# Mutating a minibinder against an HTH_3 family regulator

The target is an HTH_3 family transcriptional regulator protein from Flavobacteriaceae.

Target sequence: MGKFDKSSDVATDMIFKFIKDRMKEKQITQFELAEMIGINESTLIRNFKKETAMPLATYLKICGALELRPYLIPAEADKNYMQRMFFN

Starting binder: DLIMKARANGYSVRVRRDGDTLDARVAEVTLALPADTEVELIPTPSNYVRLRVRRGDEVRDLYVLPIVLGGKPAAVVFVRDVPPQ

Predicted complex (target, then binder):
Amino acid sequence: MGKFDKSSDVATDMIFKFIKDRMKEKQITQFELAEMIGINESTLIRNFKKETAMPLATYLKICGALELRPYLIPAEADKNYMQRMFFN
Amino acid sequence: DLIMKARANGYSVRVRRDGDTLDARVAEVTLALPADTEVELIPTPSNYVRLRVRRGDEVRDLYVLPIVLGGKPAAVVFVRDVPPQ
């Protein structure tokens, strides 16, 4: 078992829960989301249940559809970096 | 199980999450924000932290999901632009 397997699995659950909460906030159903990003609803459902791995492209399309900008923040990031990331 | 602190003057946001499956621990992440950033905590019903951050006329919501990766604290951050009032 890899060093990151359990923690990435838990982190995925947290990201999926947030996505579901954002869908409720925007009043977008799983069916509508699947239509917006161009996949079958059954495929999306299996991804959310982690029965199949969600492709990175699917994750990014979901973020776009929900008007979210996902950020990767380096551990060494300083306040100038954060300014460029979140503002302007 | 979420504890969040916001600090003025060179803002650090601490996010703490209780537990993981092997060890009940708090994942703590600090975000360094510019000193002139105003920060407001917006309550959420979930395990993430929503911060409304303002710098001048720019307003953003930051959704901070405290996670653990490989035994170390981390975070996933999603940003939403807040429309003008």

All structures and binding outcomes here come from computational prediction, not measurement.

## Step 1: V79→L

Problem: Binder V79 pairs its backbone with target R69 and rests against R69, Y71 and F86. Would V79→L be predicted to bind more weakly or more strongly than the starting binder, our initial working design?

Solution: Probably neither; the predictions are roughly equal, so the working design stands. Leucine keeps the same contacts, plausibly because backbone pairing tolerates a slightly larger side chain.

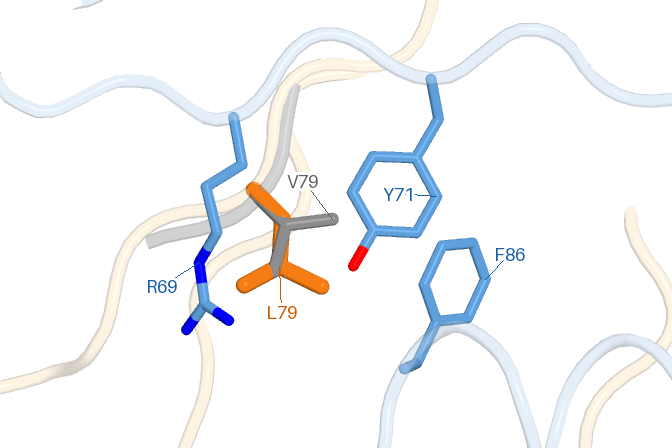
V79→L beside target R69, Y71 and F86, with the old side chain gray, the new one orange and target residues blue. The close-ups each come from a single predicted structure, whose polar contacts are dashed; the text goes by what most predictions agree on, which may be fewer bonds.

## Step 2: Y48→W and L69→H

Problem: Binder loop residue Y48 touches target F18 and D21, while binder L69 grazes target F4, S7, S8 and A11. What verdict would you give Y48→W with L69→H?

Solution: Unfavourable; predicted binding falls, and both mutations are dropped. W48 keeps the same partners and H69 hydrogen-bonds to target S7. Elsewhere, contacts form with target K79 but disappear at M82 and N88. Neither mutation can be blamed individually.

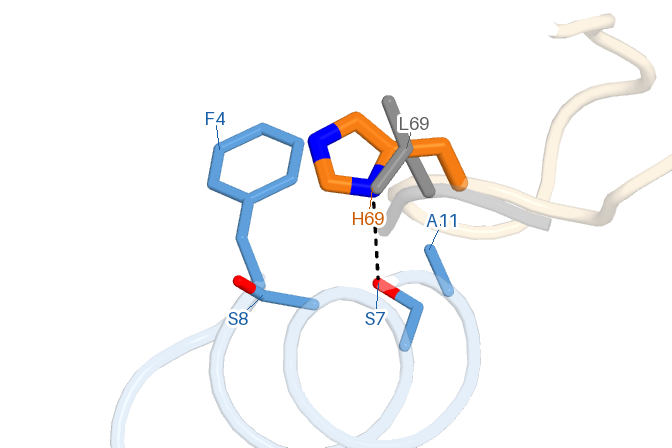
L69→H near target F4, S7, S8 and A11.

## Step 3: Y63→V

Problem: Binder Y63, on strand 7, lies against target F18. Predict the effect of Y63→V on complex formation.

Solution: Complex formation is predicted to be disfavoured, so tyrosine stays. Valine still reaches target F18, but a short, branched side chain probably covers that ring less well.

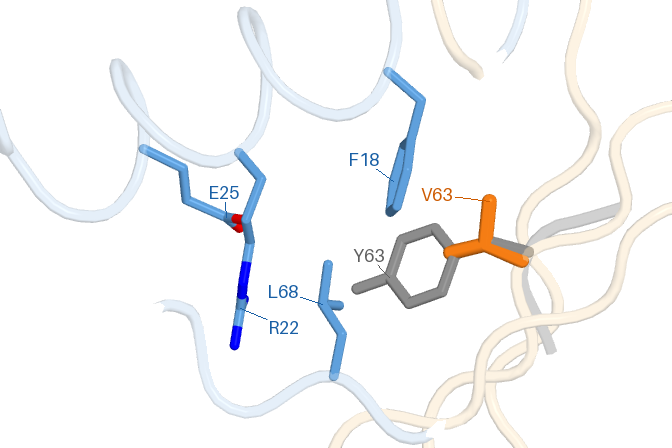
Y63→V with target F18, R22, E25 and L68.

## Step 4: V53→S and R55→N

Problem: On binder strand 6, V53 touches target F87, and R55 touches Q83 and F87. Might V53→S with R55→N be expected to bind more poorly?

Solution: No; predicted binding is similar, and the working design is unchanged. S53 only brushes the target and N55 has no lasting contact. Binder L33 and P34 now meet target F87, perhaps compensating.

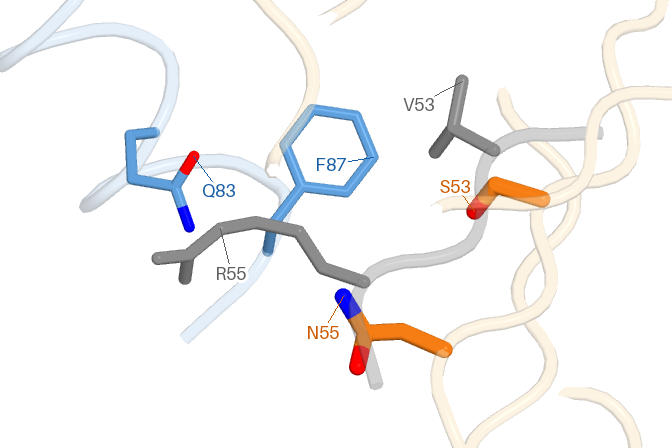
R55→N and V53→S near target Q83 and F87.

## Step 5: Y48→F and L65→W

Problem: Binder Y48 touches target F18 and D21; L65, on strand 7, nestles against target M14, I15 and F18. What would you expect Y48→F with L65→W to do to binding?

Solution: They are predicted to weaken it greatly, so both are discarded. The complex cannot be modelled reliably. Tryptophan may crowd the target's helix, although the lost tyrosine hydroxyl could also matter.

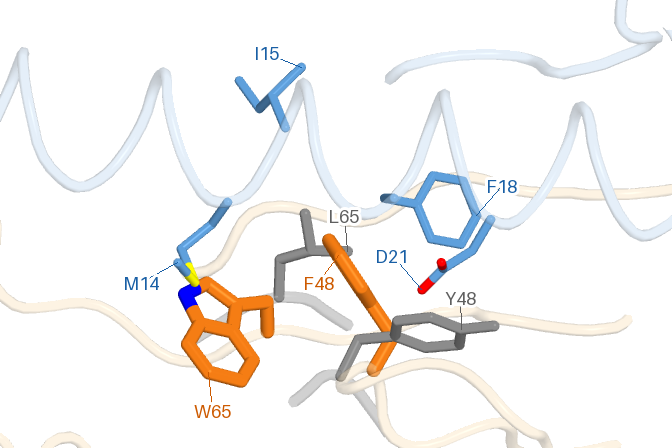
L65→W and Y48→F with target M14, I15, F18 and D21.

## Step 6: P34→L, R60→I and G70→F

Problem: Binder P34 touches target Q83, and G70 makes a backbone hydrogen bond to S7. Binder R60 bonds to the backbone of target F86 and touches F87, but sits near the likewise positive R69. Would P34→L, R60→I and G70→F together be predicted to bind more weakly or more strongly?

Solution: Predicted binding is far weaker, and none is kept. No dependable arrangement emerges. Replacing proline and glycine could disturb the backbone, but the three effects cannot be separated.

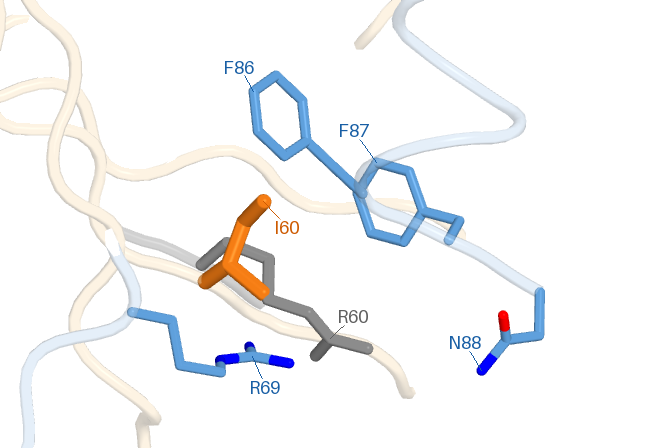
R60→I near target R69, F86, F87 and N88.

## Step 7: L69→A

Problem: Binder L69, on strand 7, only skims target F4, S7, S8 and A11. What is your verdict on L69→A?

Solution: Unfavourable; predicted binding drops, and leucine stays. The binder's placement becomes uncertain. Leucine's sparse contacts do not explain this, though its shape may help position the strand.

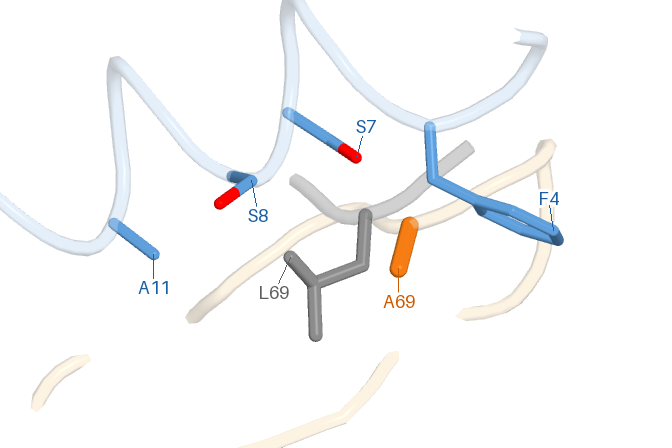
L69→A near target F4, S7, S8 and A11.

## Step 8: L65→T and L69→Y

Problem: Binder L65 covers target M14, I15 and F18, while L69 lightly meets the target around S7. Predict how L65→T with L69→Y affects complex formation.

Solution: It is predicted to be disfavoured, and both leucines remain. The docking is unresolved. Small, polar threonine may suit the hydrophobic patch poorly, but tyrosine could share the blame.

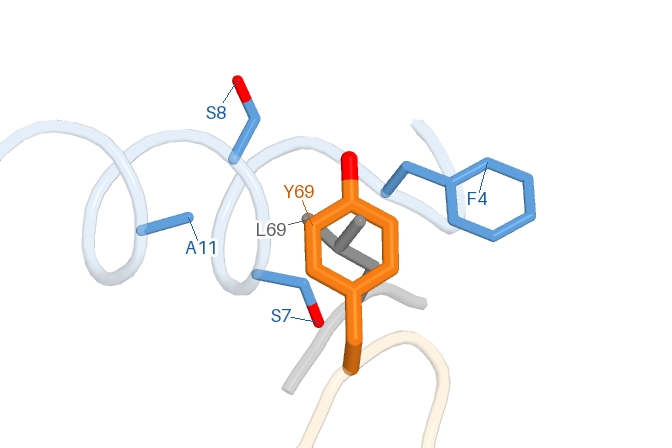
L69→Y near target F4, S7, S8 and A11.

## Step 9: R17→I, Y48→L and R60→F

Problem: Binder R17 touches target M14, Y48 touches F18 and D21, and R60 meets F86 and F87. Might R17→I, Y48→L and R60→F together be expected to bind more poorly?

Solution: Yes, much poorer binding is expected, so the set is dropped. All three swaps remove polar groups, but without a trustworthy model the cause stays open.

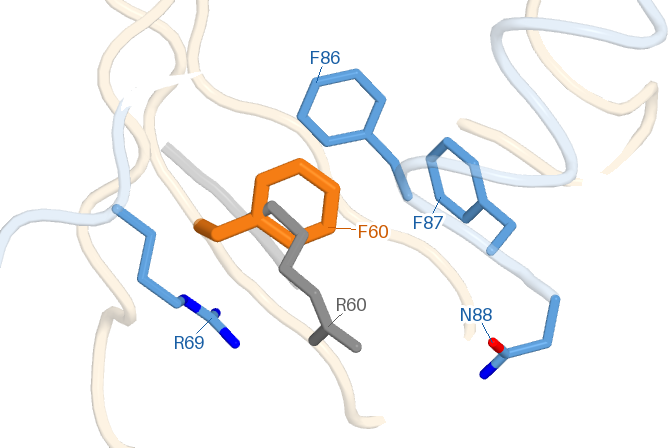
R60→F near target R69, F86, F87 and N88.

## Step 10: R54→M, E58→R and D81→N

Problem: Binder R54 grazes target F87, E58 touches F87 and bonds to the N88 backbone, and D81 forms a salt bridge with target R69. What would you expect R54→M, E58→R and D81→N to do to binding?

Solution: Probably nothing, according to the prediction, and they are not adopted. M54 remains marginal, R58 bonds to the backbone of target F87, and N81 hydrogen-bonds to target R69. These substitute bonds may offset the lost ones.

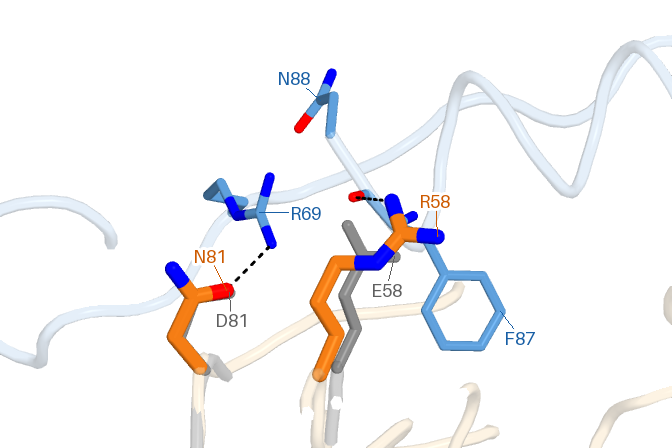
E58→R and D81→N with target R69, F87 and N88.

## Step 11: R54→H

Problem: Binder R54, on strand 6, scarcely reaches target F87. Would R54→H be predicted to bind more weakly or more strongly?

Solution: Probably neither, so arginine remains. Histidine makes no persistent contact, and binder E58 loses its bond to target N88. Position 54 seems peripheral.

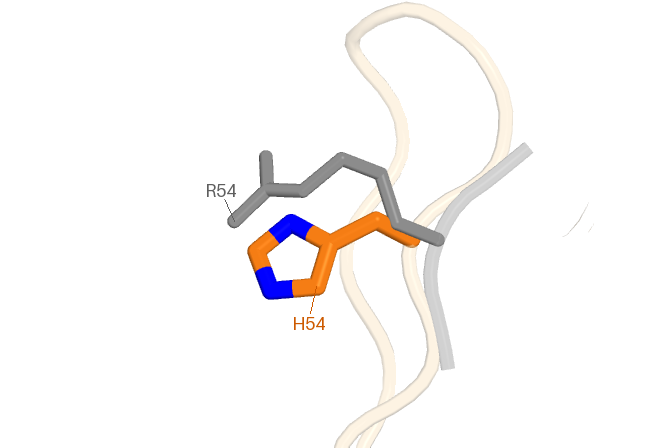
R54→H, with no target residue close enough to draw.

## Step 12: R60→E and L69→M

Problem: Binder R60 meets target F86 and F87 beside positively charged R69; binder L69 brushes the target around S7. What verdict would you give R60→E with L69→M?

Solution: Unfavourable; predicted binding declines, and neither is kept. No reliable complex appears. Glutamate should relieve the repulsion, but it may suit the aromatic neighbours poorly, or losing leucine may dominate.

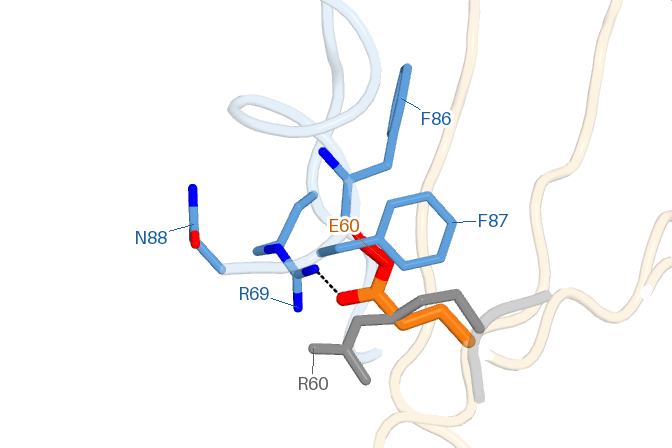
R60→E near target R69, F86, F87 and N88.

## Step 13: M4→F, R7→E and Y11→H

Problem: Binder M4 and R7, on strand 1, and Y11, on strand 2, have no stable contact with the target. Predict the effect of M4→F, R7→E and Y11→H on complex formation.

Solution: It is predicted to be strongly favoured, and this becomes the working design. The new residues also stay off the target. However, binder D18 and D23 gain salt bridges to target K79, which T21 also touches, while a few other contacts lapse. The effect is presumably indirect, perhaps through the fold or its placement, and no single mutation earns the credit.

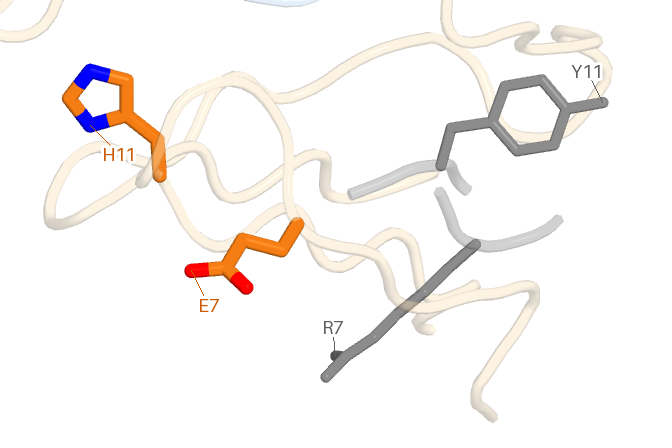
Y11→H and R7→E, with the old binder laid onto the new pose and no target residue close enough to draw.

## Step 14: Y48→W and R55→K

Problem: In the updated working design, Y48 touches target F18 and R55 touches target F87. Might Y48→W with R55→K be expected to bind more poorly?

Solution: Yes, far poorer binding is expected; both are discarded. W48 still meets target F18, and K55 adds a hydrogen bond to Q83. Yet binder D18, T21 and D23 all release target K79, which may outweigh that gain.

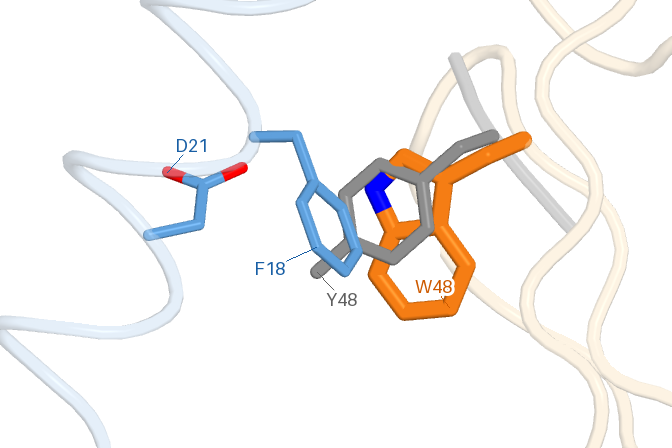
Y48→W beside target F18 and D21.

## Step 15: A32→M and R55→K

Problem: Binder A32, on strand 4, touches target K79 and M82 and pairs its backbone with Q83; R55 touches target F87. What would you expect from A32→M with R55→K?

Solution: Weaker binding is predicted, so neither is retained. K55 keeps its partner and M32 additionally reaches target D78, but the backbone bond and both salt bridges to target K79 vanish. Methionine may crowd the site, though R55→K accompanies the loss of those bridges in step 14 too.

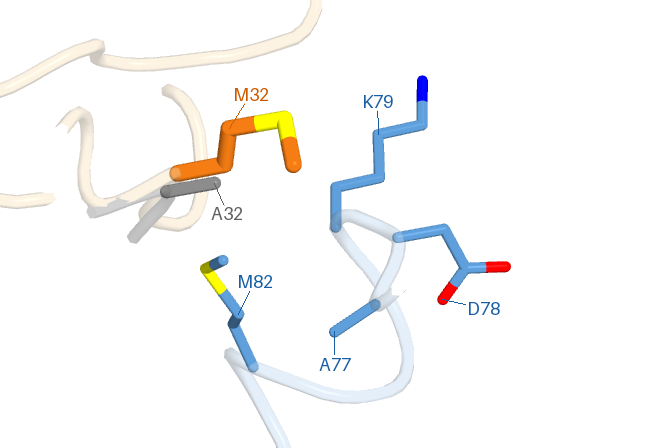
A32→M with target A77, D78, K79 and M82.

## Step 16: L65→A

Problem: Binder L65 now rests on target I15 and F18. Would L65→A be predicted to bind more weakly or more strongly?

Solution: Predicted binding is much weaker, so leucine stays. The model finds no convincing placement. Alanine probably leaves this hydrophobic patch underfilled; with the tryptophan and threonine variants, it suggests a need for a medium-sized nonpolar side chain.

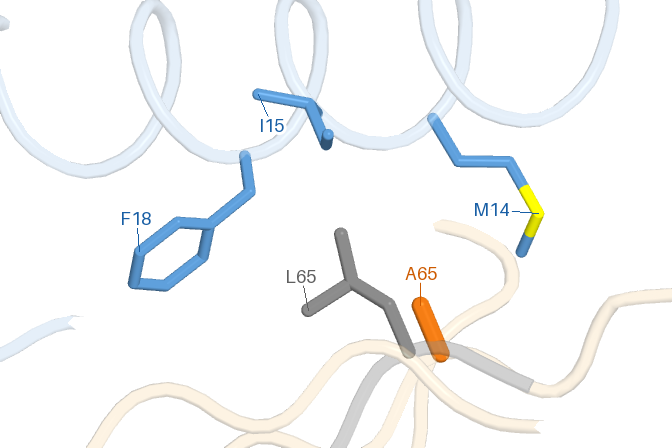
L65→A beside target M14, I15 and F18.

## Step 17: L31→A

Problem: Binder L31, on strand 4, now contacts target F86. What is your verdict on L31→A?

Solution: Unfavourable; predicted binding decreases, and leucine is retained. Alanine merely grazes target K79, and binder D18, T21 and D23 lose that lysine, despite gains elsewhere. Leucine's bulk may hold this side of the binder in position.

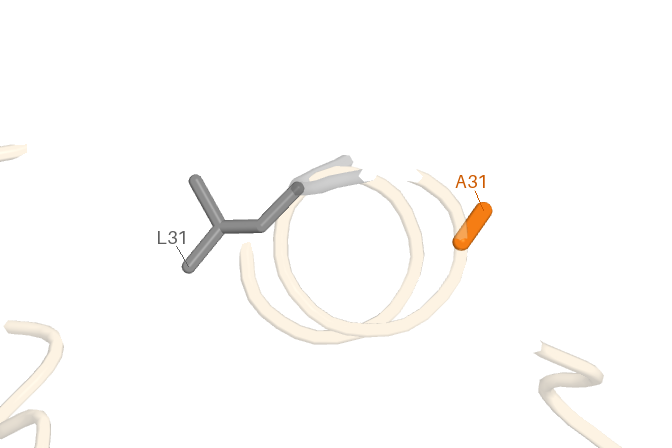
L31→A, with the old binder laid onto the new pose and no target residue close enough to draw.

## Step 18: D57→S and R80→H

Problem: Binder loop residue D57 has no regular target partner, while R80, on strand 8, sits near positively charged target R22. Predict how D57→S with R80→H affects complex formation.

Solution: It is predicted to be favoured, and both mutations join the working design. S57 stays clear, while H80 hydrogen-bonds to target R22 and the E67 backbone. Binder Y48 and Y63 gain hydrogen bonds to target D21 and R22, respectively. Replacing repulsion with bonding is a plausible reason, though histidine is not tested alone.

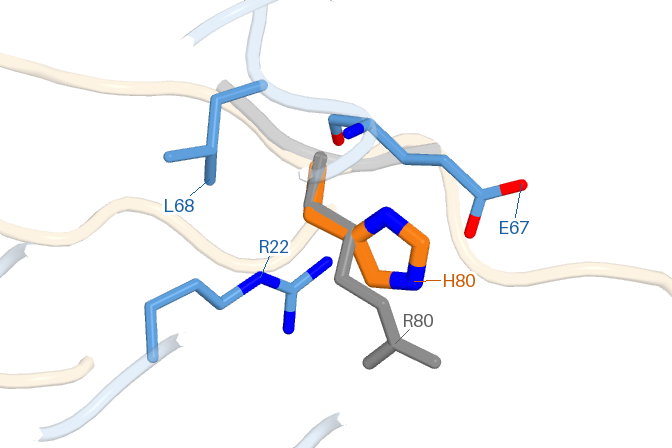
R80→H with target R22, E67 and L68.

## Step 19: R60→L

Problem: Binder R60 still bonds to the backbone of target F86 and touches F87, close to the positive charge of target R69. Might R60→L be expected to bind more poorly?

Solution: No; it is predicted to bind better and is carried forward. Leucine gives up the hydrogen bond but lies against both phenylalanines, and binder E58 bonds to the backbone of target N88. A nonpolar fit without repulsion probably helps. The isoleucine, phenylalanine and glutamate variants also removed the positive charge, but carried other mutations in an earlier design, so they do not show that only leucine suits.

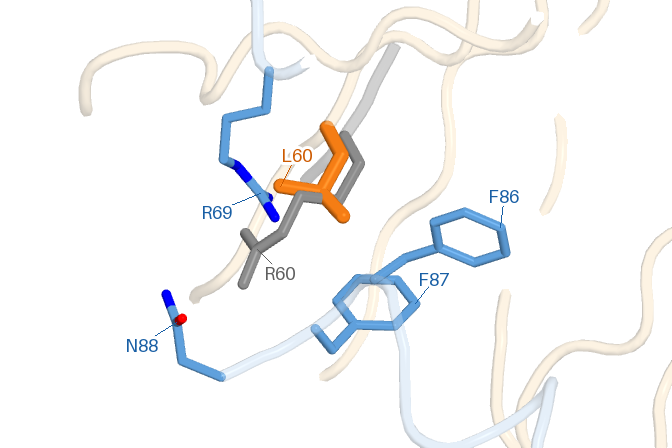
R60→L with target R69, F86, F87 and N88.

## The final design

The best design overall carries M4→F, R7→E, Y11→H, D57→S, R60→L and R80→H. It is predicted to bind far better than the starting binder, with a confidently modelled interface.

Final binder: DLIFKAEANGHSVRVRRDGDTLDARVAEVTLALPADTEVELIPTPSNYVRLRVRRGSEVLDLYVLPIVLGGKPAAVVFVHDVPPQ

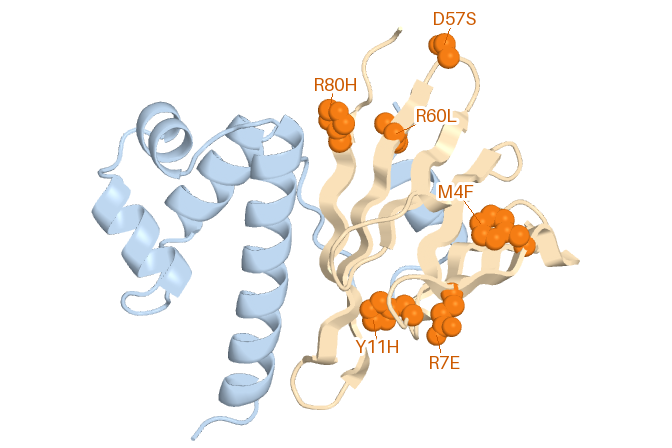
The final complex, with the target pale blue, the binder pale orange and side chains that differ from the start as orange spheres.

## What this target wants

The predictions favour a hydrophobic centre edged with polar bonds. Binder V77 and V79 pair their backbones with target Y71 and R69, while binder F78 sits among target F18, Y59, C63, L68 and P70, though it is never mutated here. Near target F18, the models prefer leucine at binder position 65 and tyrosine at 63. Binder Y48 and L69 also look worth keeping, since every variant replacing either is predicted to bind worse.

Beside target arginines, the favoured residues are histidine at binder position 80, which bonds to R22, and leucine at 60, which covers F86 and F87. Acidic binder residues D18 and D23 complement target K79. Positions 53 and 54 appear tolerant, and mutations away from the interface can matter greatly.

The predictions argue against shrinking binder L31, Y63, L65 or L69, against positive charges facing target R22 or R69, and against gaining a local contact at the cost of the salt bridges to target K79.